The target is the LSM domain protein from Methanobrevibacter.

Target sequence: MSDDNVNRLFTQFKNKYVTVDLRGDYQTEGTIIAIDNYLNLVLENENGLETIKGGNIIFISLKED

Starting minibinder sequence: SPTFDKMKKKTLEEAKENGGKDIKVEVLSLDEDKNGNPVWKLYTFTVKRKGNKLVVTVSLLELYPDDGEDLLDAPIETFTIEIQ

Modelled complex:
Amino acid sequence: MSDDNVNRLFTQFKNKYVTVDLRGDYQTEGTIIAIDNYLNLVLENENGLETIKGGNIIFISLKED
Amino acid sequence: SPTFDKMKKKTLEEAKENGGKDIKVEVLSLDEDKNGNPVWKLYTFTVKRKGNKLVVTVSLLELYPDDGEDLLDAPIETFTIEIQ
Repeated sequence: MSDDNVNRLFTQFKNKYVTVDLRGDYQTEGTIIAIDNYLNLVLENENGLETIKGGNIIFISLKED
Repeated sequence: SPTFDKMKKKTLEEAKENGGKDIKVEVLSLDEDKNGNPVWKLYTFTVKRKGNKLVVTVSLLELYPDDGEDLLDAPIETFTIEIQ
């Protein structure tokens, strides 16, 4: 994956409040602090920092007004 | 697909909760192309309320690994839901 394509996605989602739908019908939410090429995430939420393996992610949702 | 149906459902719920204002929902997943290569897929759901209907346009932007080629961003679906 090229750095330009990665930067487009990272710029669009980094520091944004998102919901994350996980395999097994779990859901979590928070602000994206870090994201990598495999959708491994670090979220910041009311419980602190939460790390999420990309392999457990179905999709990430961002609402924009 | 079941994943896409879940994305649609979530988008419609967000639209109803937003008090009838226009919204955009961006949904990112890591998927595979027909050859099994990893592909980032960014779906953009643009929701506009027209009377008692929600008009939803969905576009897909795909990011292909390791080739540096430009992303294709094309509309893939438009649908309407009545909400009154």

All structures and binding outcomes here come from computation, not from measurement.

Problem 1. With the starting design as the parent, what happens when the binder takes p.Met7Leu in its first helix, p.Glu26Ile in its first strand and p.Leu71Asp in its fourth strand?

Solution. The variant ranks about level with the parent, which is kept. Leu7 rests on target Phe59, as methionine does. Ile26 trades a hydrogen bond to target Gln12 and a like-charge pairing with target Glu64 for packing on the target's Gln12, Phe13, Leu62 and Glu64. Position 71 has no lasting contact either way. Binder Thr3 leaves target Ile58, and binder Lys10 loses its hydrogen bond to target Thr19, so gains and losses may cancel.

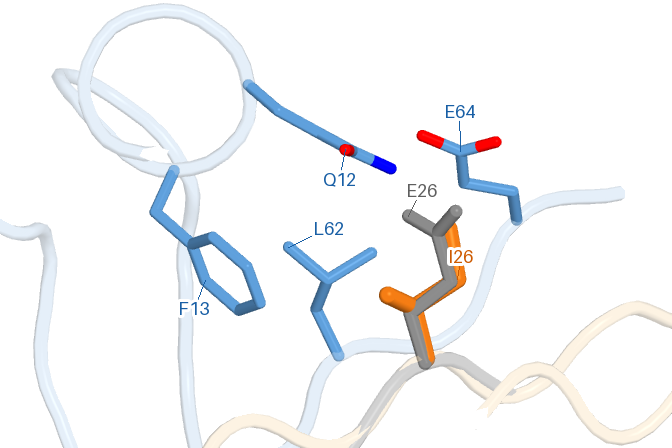
The p.Glu26Ile substitution, with the old side chain gray, the new one orange, and target Gln12, Phe13, Leu62 and Glu64 blue. These views use one predicted model apiece and draw its polar contacts as dashes; the text goes by what most predictions agree on, which may be fewer bonds.

Problem 2. How does an aromatic ring fare in the binder's helix, with p.Met7Tyr?

Solution. It comes out far behind in the prediction. Tyr7 keeps methionine's contact with target Phe59 and adds packing and a hydrogen bond to target Ser61. However, binder Lys10 loses its hold on target Thr19 and Ser61. The rigid ring may win its new contacts by crowding out a neighbour.

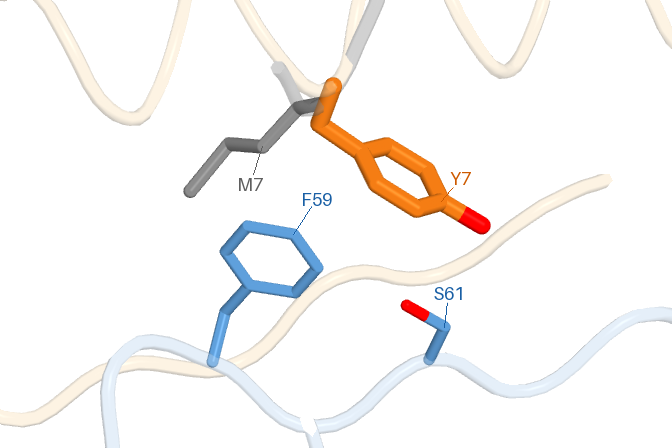
Binder p.Met7Tyr beside target Phe59 and Ser61.

Problem 3. What about a branched aliphatic side chain there, p.Met7Ile?

Solution. The ranking hardly moves, and the parent stays. Isoleucine takes over methionine's packing on target Phe59, although binder Lys10 slips off target Ser61. A medium-sized nonpolar side chain seems sufficient against this ring.

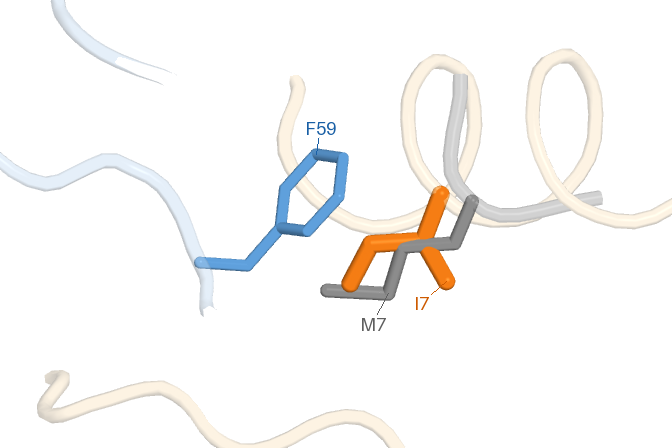
Binder p.Met7Ile next to target Phe59.

Problem 4. What follows from p.Tyr64Phe, which removes a hydroxyl group from a binder loop?

Solution. This trial is roughly a tie, so tyrosine remains. Neither ring makes a persistent contact with the target, which probably leaves the hydroxyl with little to contribute.

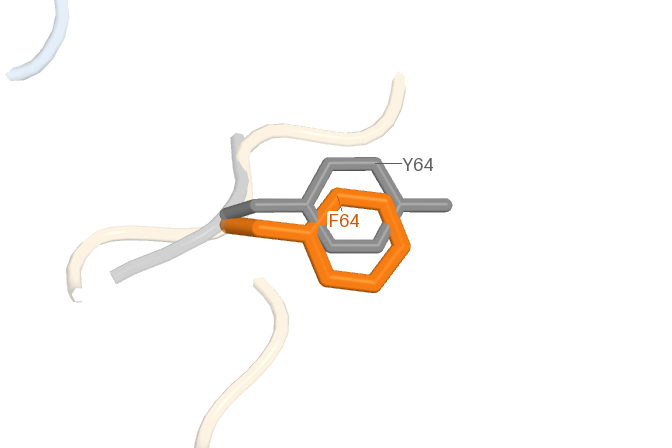
Binder p.Tyr64Phe, with no target residue near enough to draw.

Problem 5. How does the binder respond to p.Met7Ala in the helix, p.Leu30Ala in the first strand and p.Leu42Met in the second?

Solution. It ranks lower than the parent. Ala7 still meets target Phe59, but Ala30 loses target Tyr38 and keeps only target Leu39. Met42 adds target Gln12 to the existing contact with target Phe13, while binder Lys10 disengages from target Thr19 and Ser61. The alanines plausibly bury too little nonpolar surface, though the trial cannot single out one substitution.

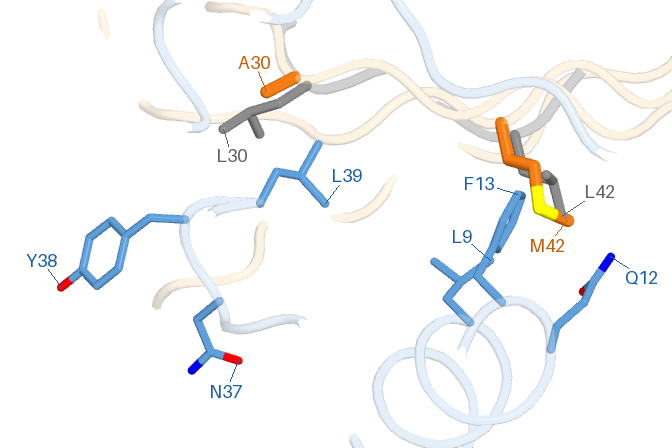
Binder p.Leu42Met and p.Leu30Ala with target Leu9, Gln12, Phe13, Asn37, Tyr38 and Leu39.

Problem 6. What does reversing a charge on the binder's first strand, p.Glu26Lys, do?

Solution. The variant comes out ahead in the prediction and becomes the parent. Glutamate sits close to the similarly negative target Glu64, whereas lysine packs against that residue and forms a salt bridge. The hydrogen bond to target Gln12 and the backbone pairing with target Leu62 both survive, though binder Thr3 leaves target Ile58. Turning repulsion into attraction is the likely benefit. Merely removing the charge, as isoleucine does alongside two other substitutions in trial 1, brings no gain.

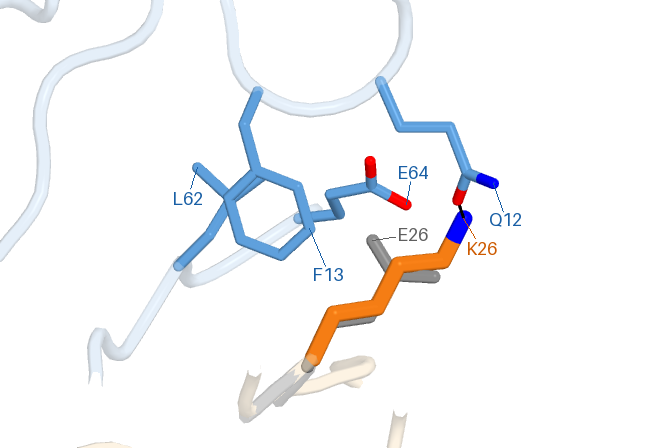
Binder p.Glu26Lys among target Gln12, Phe13, Leu62 and Glu64.

Problem 7. On the parent carrying Lys26, what is the effect of p.Trp40Leu in the second strand?

Solution. The two designs rank about equally, and tryptophan stays. Its broad ring covers the target's Val6, Leu9, Phe10, Asn37 and Leu39, of which leucine retains Leu9, Phe10 and Leu39. Meanwhile binder Leu28 picks up target Leu9, Leu39 and Ile60, which may make up for the smaller side chain.

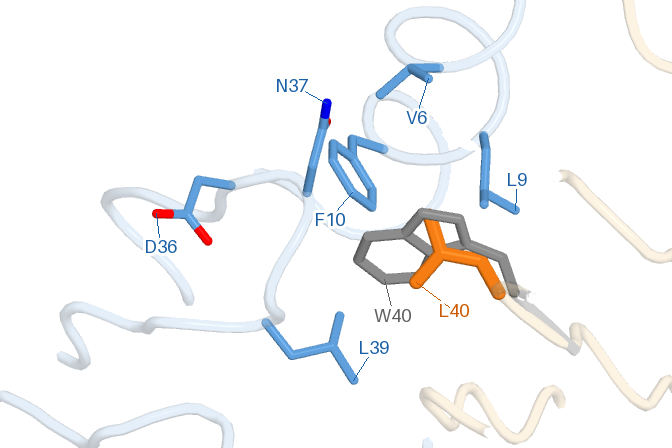
Binder p.Trp40Leu with target Val6, Leu9, Phe10, Asp36, Asn37 and Leu39.

Problem 8. Where does p.Leu28Met, a more flexible side chain in the binder's first strand, place the design?

Solution. It lands about even with the parent and is not adopted. Like leucine, methionine lies against target Phe13 and makes a backbone hydrogen bond to target Ile60. It also reaches target Leu9. The two nonpolar side chains are similar in volume and appear to fill this space comparably.

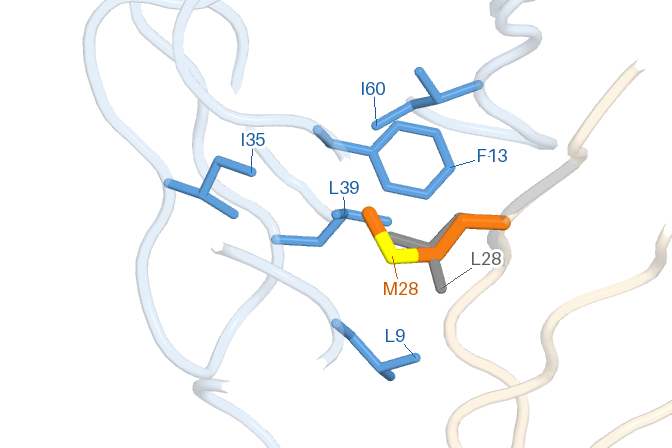
Binder p.Leu28Met amid target Leu9, Phe13, Ile35, Leu39 and Ile60.

Problem 9. How does p.Ile23Leu, earlier in the same strand, compare?

Solution. Neither version pulls ahead, so the parent stands. Both isomers lean on target Lys63. Binder Lys10 gains contact with target Phe59, while binder Glu14 loses contact with target Lys63. Where the side chain branches seems unimportant here.

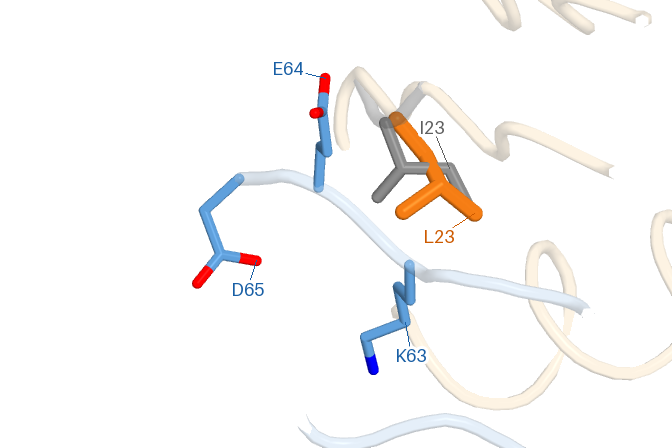
Binder p.Ile23Leu near target Lys63, Glu64 and Asp65.

Problem 10. What happens with a smaller aromatic in the binder's second strand, p.Trp40Phe?

Solution. The prediction is essentially unchanged, and the substitution is set aside. Phenylalanine holds all of tryptophan's partners except target Val6. Binder Leu28 adds target Leu9 and Leu39, and binder Glu14 leaves target Lys63. Together with trial 7, this suggests that the patch accepts nonpolar side chains of several sizes.

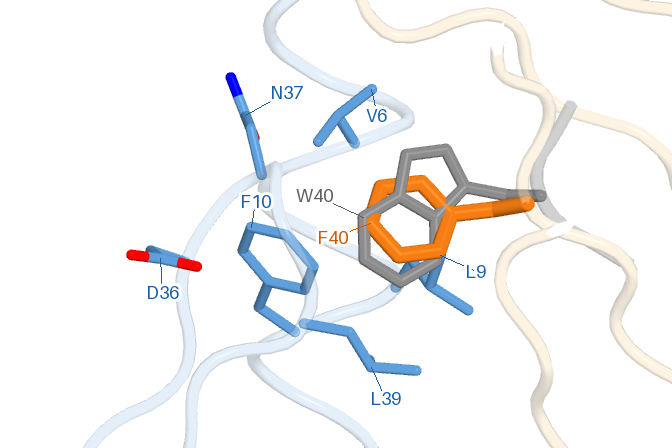
Binder p.Trp40Phe with target Val6, Leu9, Phe10, Asp36, Asn37 and Leu39.

Problem 11. What comes of placing a positive charge in a binder loop with p.Gly68Lys?

Solution. The design ranks much as before, so glycine is retained. Gly68 only grazes target Ser2, and lysine does no more than brush target Ser2 and Asn5. Its charge finds no steady partner on the target, which probably explains the tie.

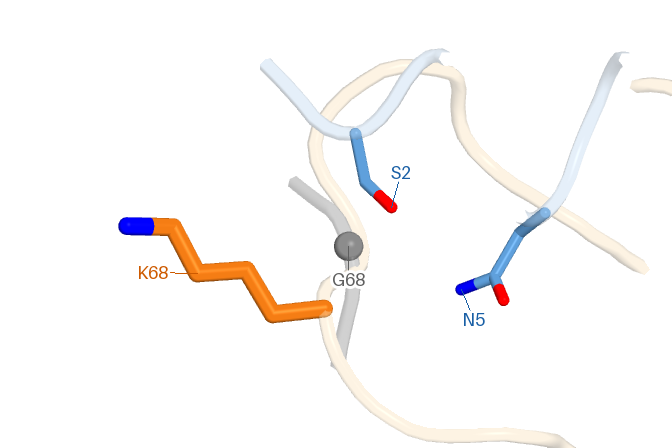
Binder p.Gly68Lys near target Ser2 and Asn5.

Problem 12. How does shortening a side chain in the binder's second strand, p.Leu42Val, turn out?

Solution. Valine comes out behind in the prediction. Leucine spans the target's helical residues Leu9 and Phe13, but valine reaches only Phe13. Binder Glu14 also loses target Lys63. Although binder Leu28 gains target Leu9, Leu39 and Ile60, this apparently cannot replace the reach lost at position 42.

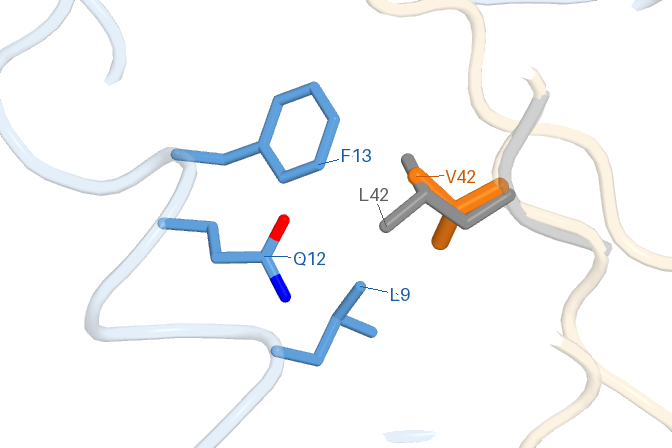
Binder p.Leu42Val beside target Leu9, Gln12 and Phe13.

Problem 13. What is the result of p.Lys24Asn, which removes a charge from the binder's first strand?

Solution. It draws roughly level, leaving the parent in place. Either residue forms a backbone hydrogen bond with target Glu64, and binder Ile23 gains a contact with target Asp65. Because position 24 engages through its main chain, the side chain presumably matters little.

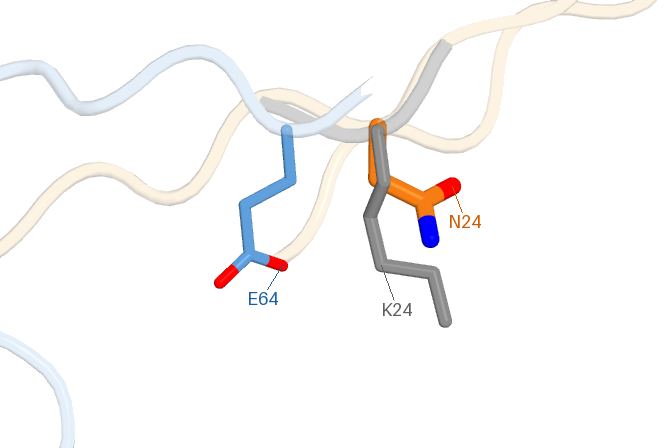
Binder p.Lys24Asn next to target Glu64.

Problem 14. How does the binder fare with p.Asn18Phe in the helix, p.Leu30Arg in the first strand and p.Pro65Asn in a loop?

Solution. The combination ranks far lower. Phe18 settles on target Lys63, which asparagine only skims, but Arg30 gives up leucine's packing on target Tyr38 and Leu39. Asn65 loses proline's faint contact with target Ser2 and Val6. Among other shifts, binder Trp40 leaves target Asn37 and binder Leu28 gains target Leu9 and Phe10. A charge facing a nonpolar patch is a plausible cause, although p.Leu30Arg is not tested alone.

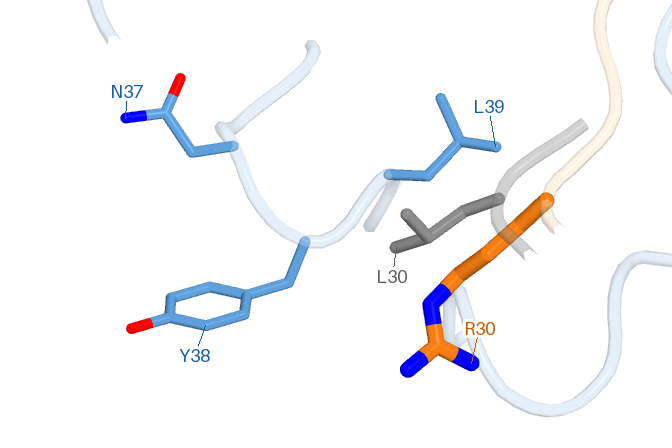
Binder p.Leu30Arg with target Asn37, Tyr38 and Leu39.

Problem 15. What does an aromatic ring do in the binder's first strand, with p.Leu28Phe?

Solution. The prediction puts it far behind the parent. Phe28 keeps target Phe13 and the backbone bond to target Ile60, and adds target Leu9 and Leu39. Yet binder Leu30 loses target Leu39, and binder Glu14 loses target Lys63. Since flexible methionine is tolerated, the ring may be too bulky and stiff to fit without disturbing its neighbours.

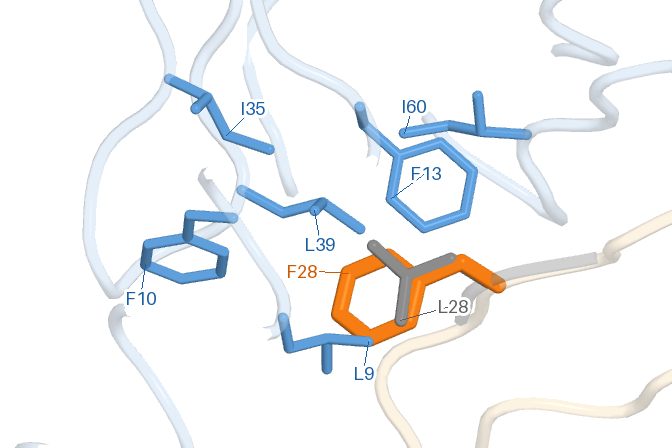
Binder p.Leu28Phe amid target Leu9, Phe10, Phe13, Ile35, Leu39 and Ile60.

Problem 16. What follows when p.Asp67Thr replaces an acid in a binder loop?

Solution. This variant ranks higher and takes over as the parent. Aspartate has no lasting contact, and threonine only brushes target Val6. Elsewhere, binder Leu28 gains target Leu39 and Ile60, binder Pro38 meets target Tyr38, and binder Leu63 leaves target Asn5. Threonine's own contacts do not explain the gain, which may come from a shift in how the binder sits.

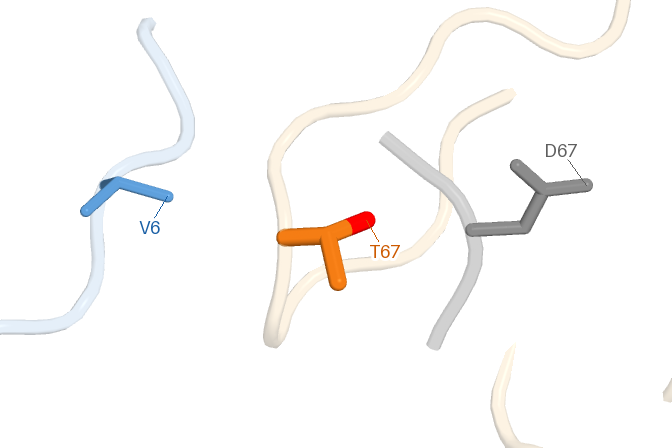
Binder p.Asp67Thr near target Val6, with the old binder overlaid on the new pose.

Problem 17. With Lys26 and Thr67 in the parent, how does p.Val25Ile in the first strand perform?

Solution. There is little to separate it from the parent, which is kept. Both side chains sit at the very edge of contact with target Leu62 and Lys63, so one extra carbon seems to add little. A new salt bridge from binder Lys10 to target Asp21 brings no clear advantage.

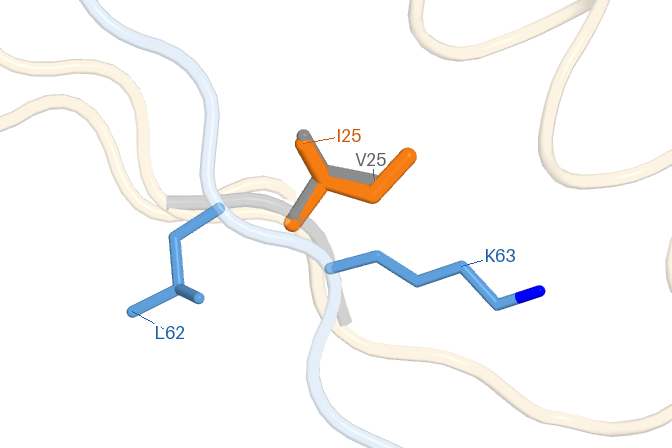
Binder p.Val25Ile beside target Leu62 and Lys63.

Problem 18. What happens when the binder combines p.Val25Met in the first strand, p.Trp40Leu in the second and p.Asp70Val in a loop?

Solution. Together they come out ahead in the prediction, and all three are carried forward. Met25 packs against target Lys63, which valine scarcely reaches. Leu40 contacts target Phe10 and Leu39, giving up tryptophan's contacts with target Asn7, Leu9, Ile35 and Asn37, including a hydrogen bond. Val70 exchanges a salt bridge with target Arg8 for a light touch on target Asn5. Among other rearrangements, binder Lys10 bridges to target Asp21 and binder Leu28 gains target Leu9. No one substitution can take the credit, and p.Trp40Leu alone is neutral on an earlier parent.

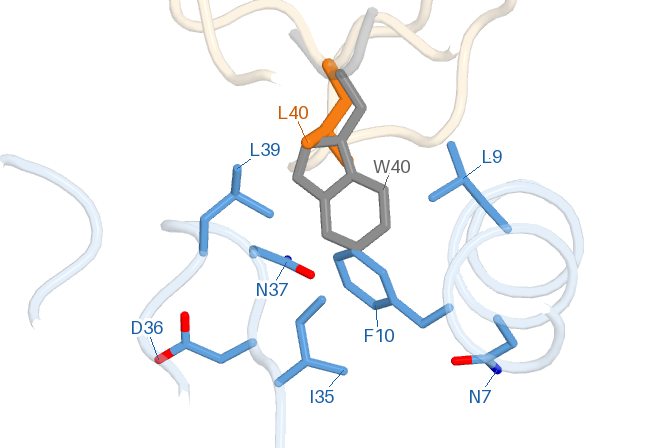
Binder p.Trp40Leu with target Asn7, Leu9, Phe10, Ile35, Asn37 and Leu39.

The best design overall carries p.Val25Met, p.Glu26Lys, p.Trp40Leu, p.Asp67Thr and p.Asp70Val, and it ranks far higher than the start in the prediction.

Final sequence: SPTFDKMKKKTLEEAKENGGKDIKMKVLSLDEDKNGNPVLKLYTFTVKRKGNKLVVTVSLLELYPDTGEVLLDAPIETFTIEIQ

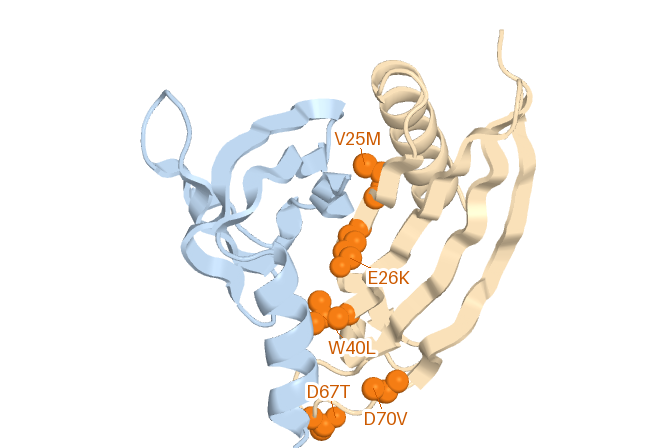
The whole final complex, with the target pale blue, the binder pale orange and the side chains that differ from the start as orange spheres.

Against this target, the predictions favor a binder strand that pairs backbone to backbone, joining binder positions 24, 26 and 28 to target Glu64, Leu62 and Ile60. At position 26 they prefer lysine to glutamate, placing a positive charge opposite target Glu64.

They also favor medium-sized nonpolar side chains over the target's Leu9, Phe10, Phe13, Tyr38 and Leu39, supplied here by binder leucines 28, 30, 40 and 42. Position 28 accepts methionine but not phenylalanine, position 42 does worse with the shorter valine, and position 40 takes leucine, phenylalanine or tryptophan. Leucine is the safer choice at position 30, although alanine and arginine rank lower only as parts of combinations.

On the binder's helix, the predictions favor an aliphatic side chain or methionine over tyrosine at position 7, against target Phe59. In the final model, binder Lys6, Lys10 and Glu14 pair with the opposite charges of target Asp25, Asp21 and Lys63. In the loop, threonine is preferred to aspartate at binder position 67, for reasons that remain unclear. The main things to avoid are a like charge beside target Glu64, thinner cover of the nonpolar patch, and rings at binder positions 7 and 28, which add contacts of their own while their neighbours lose others.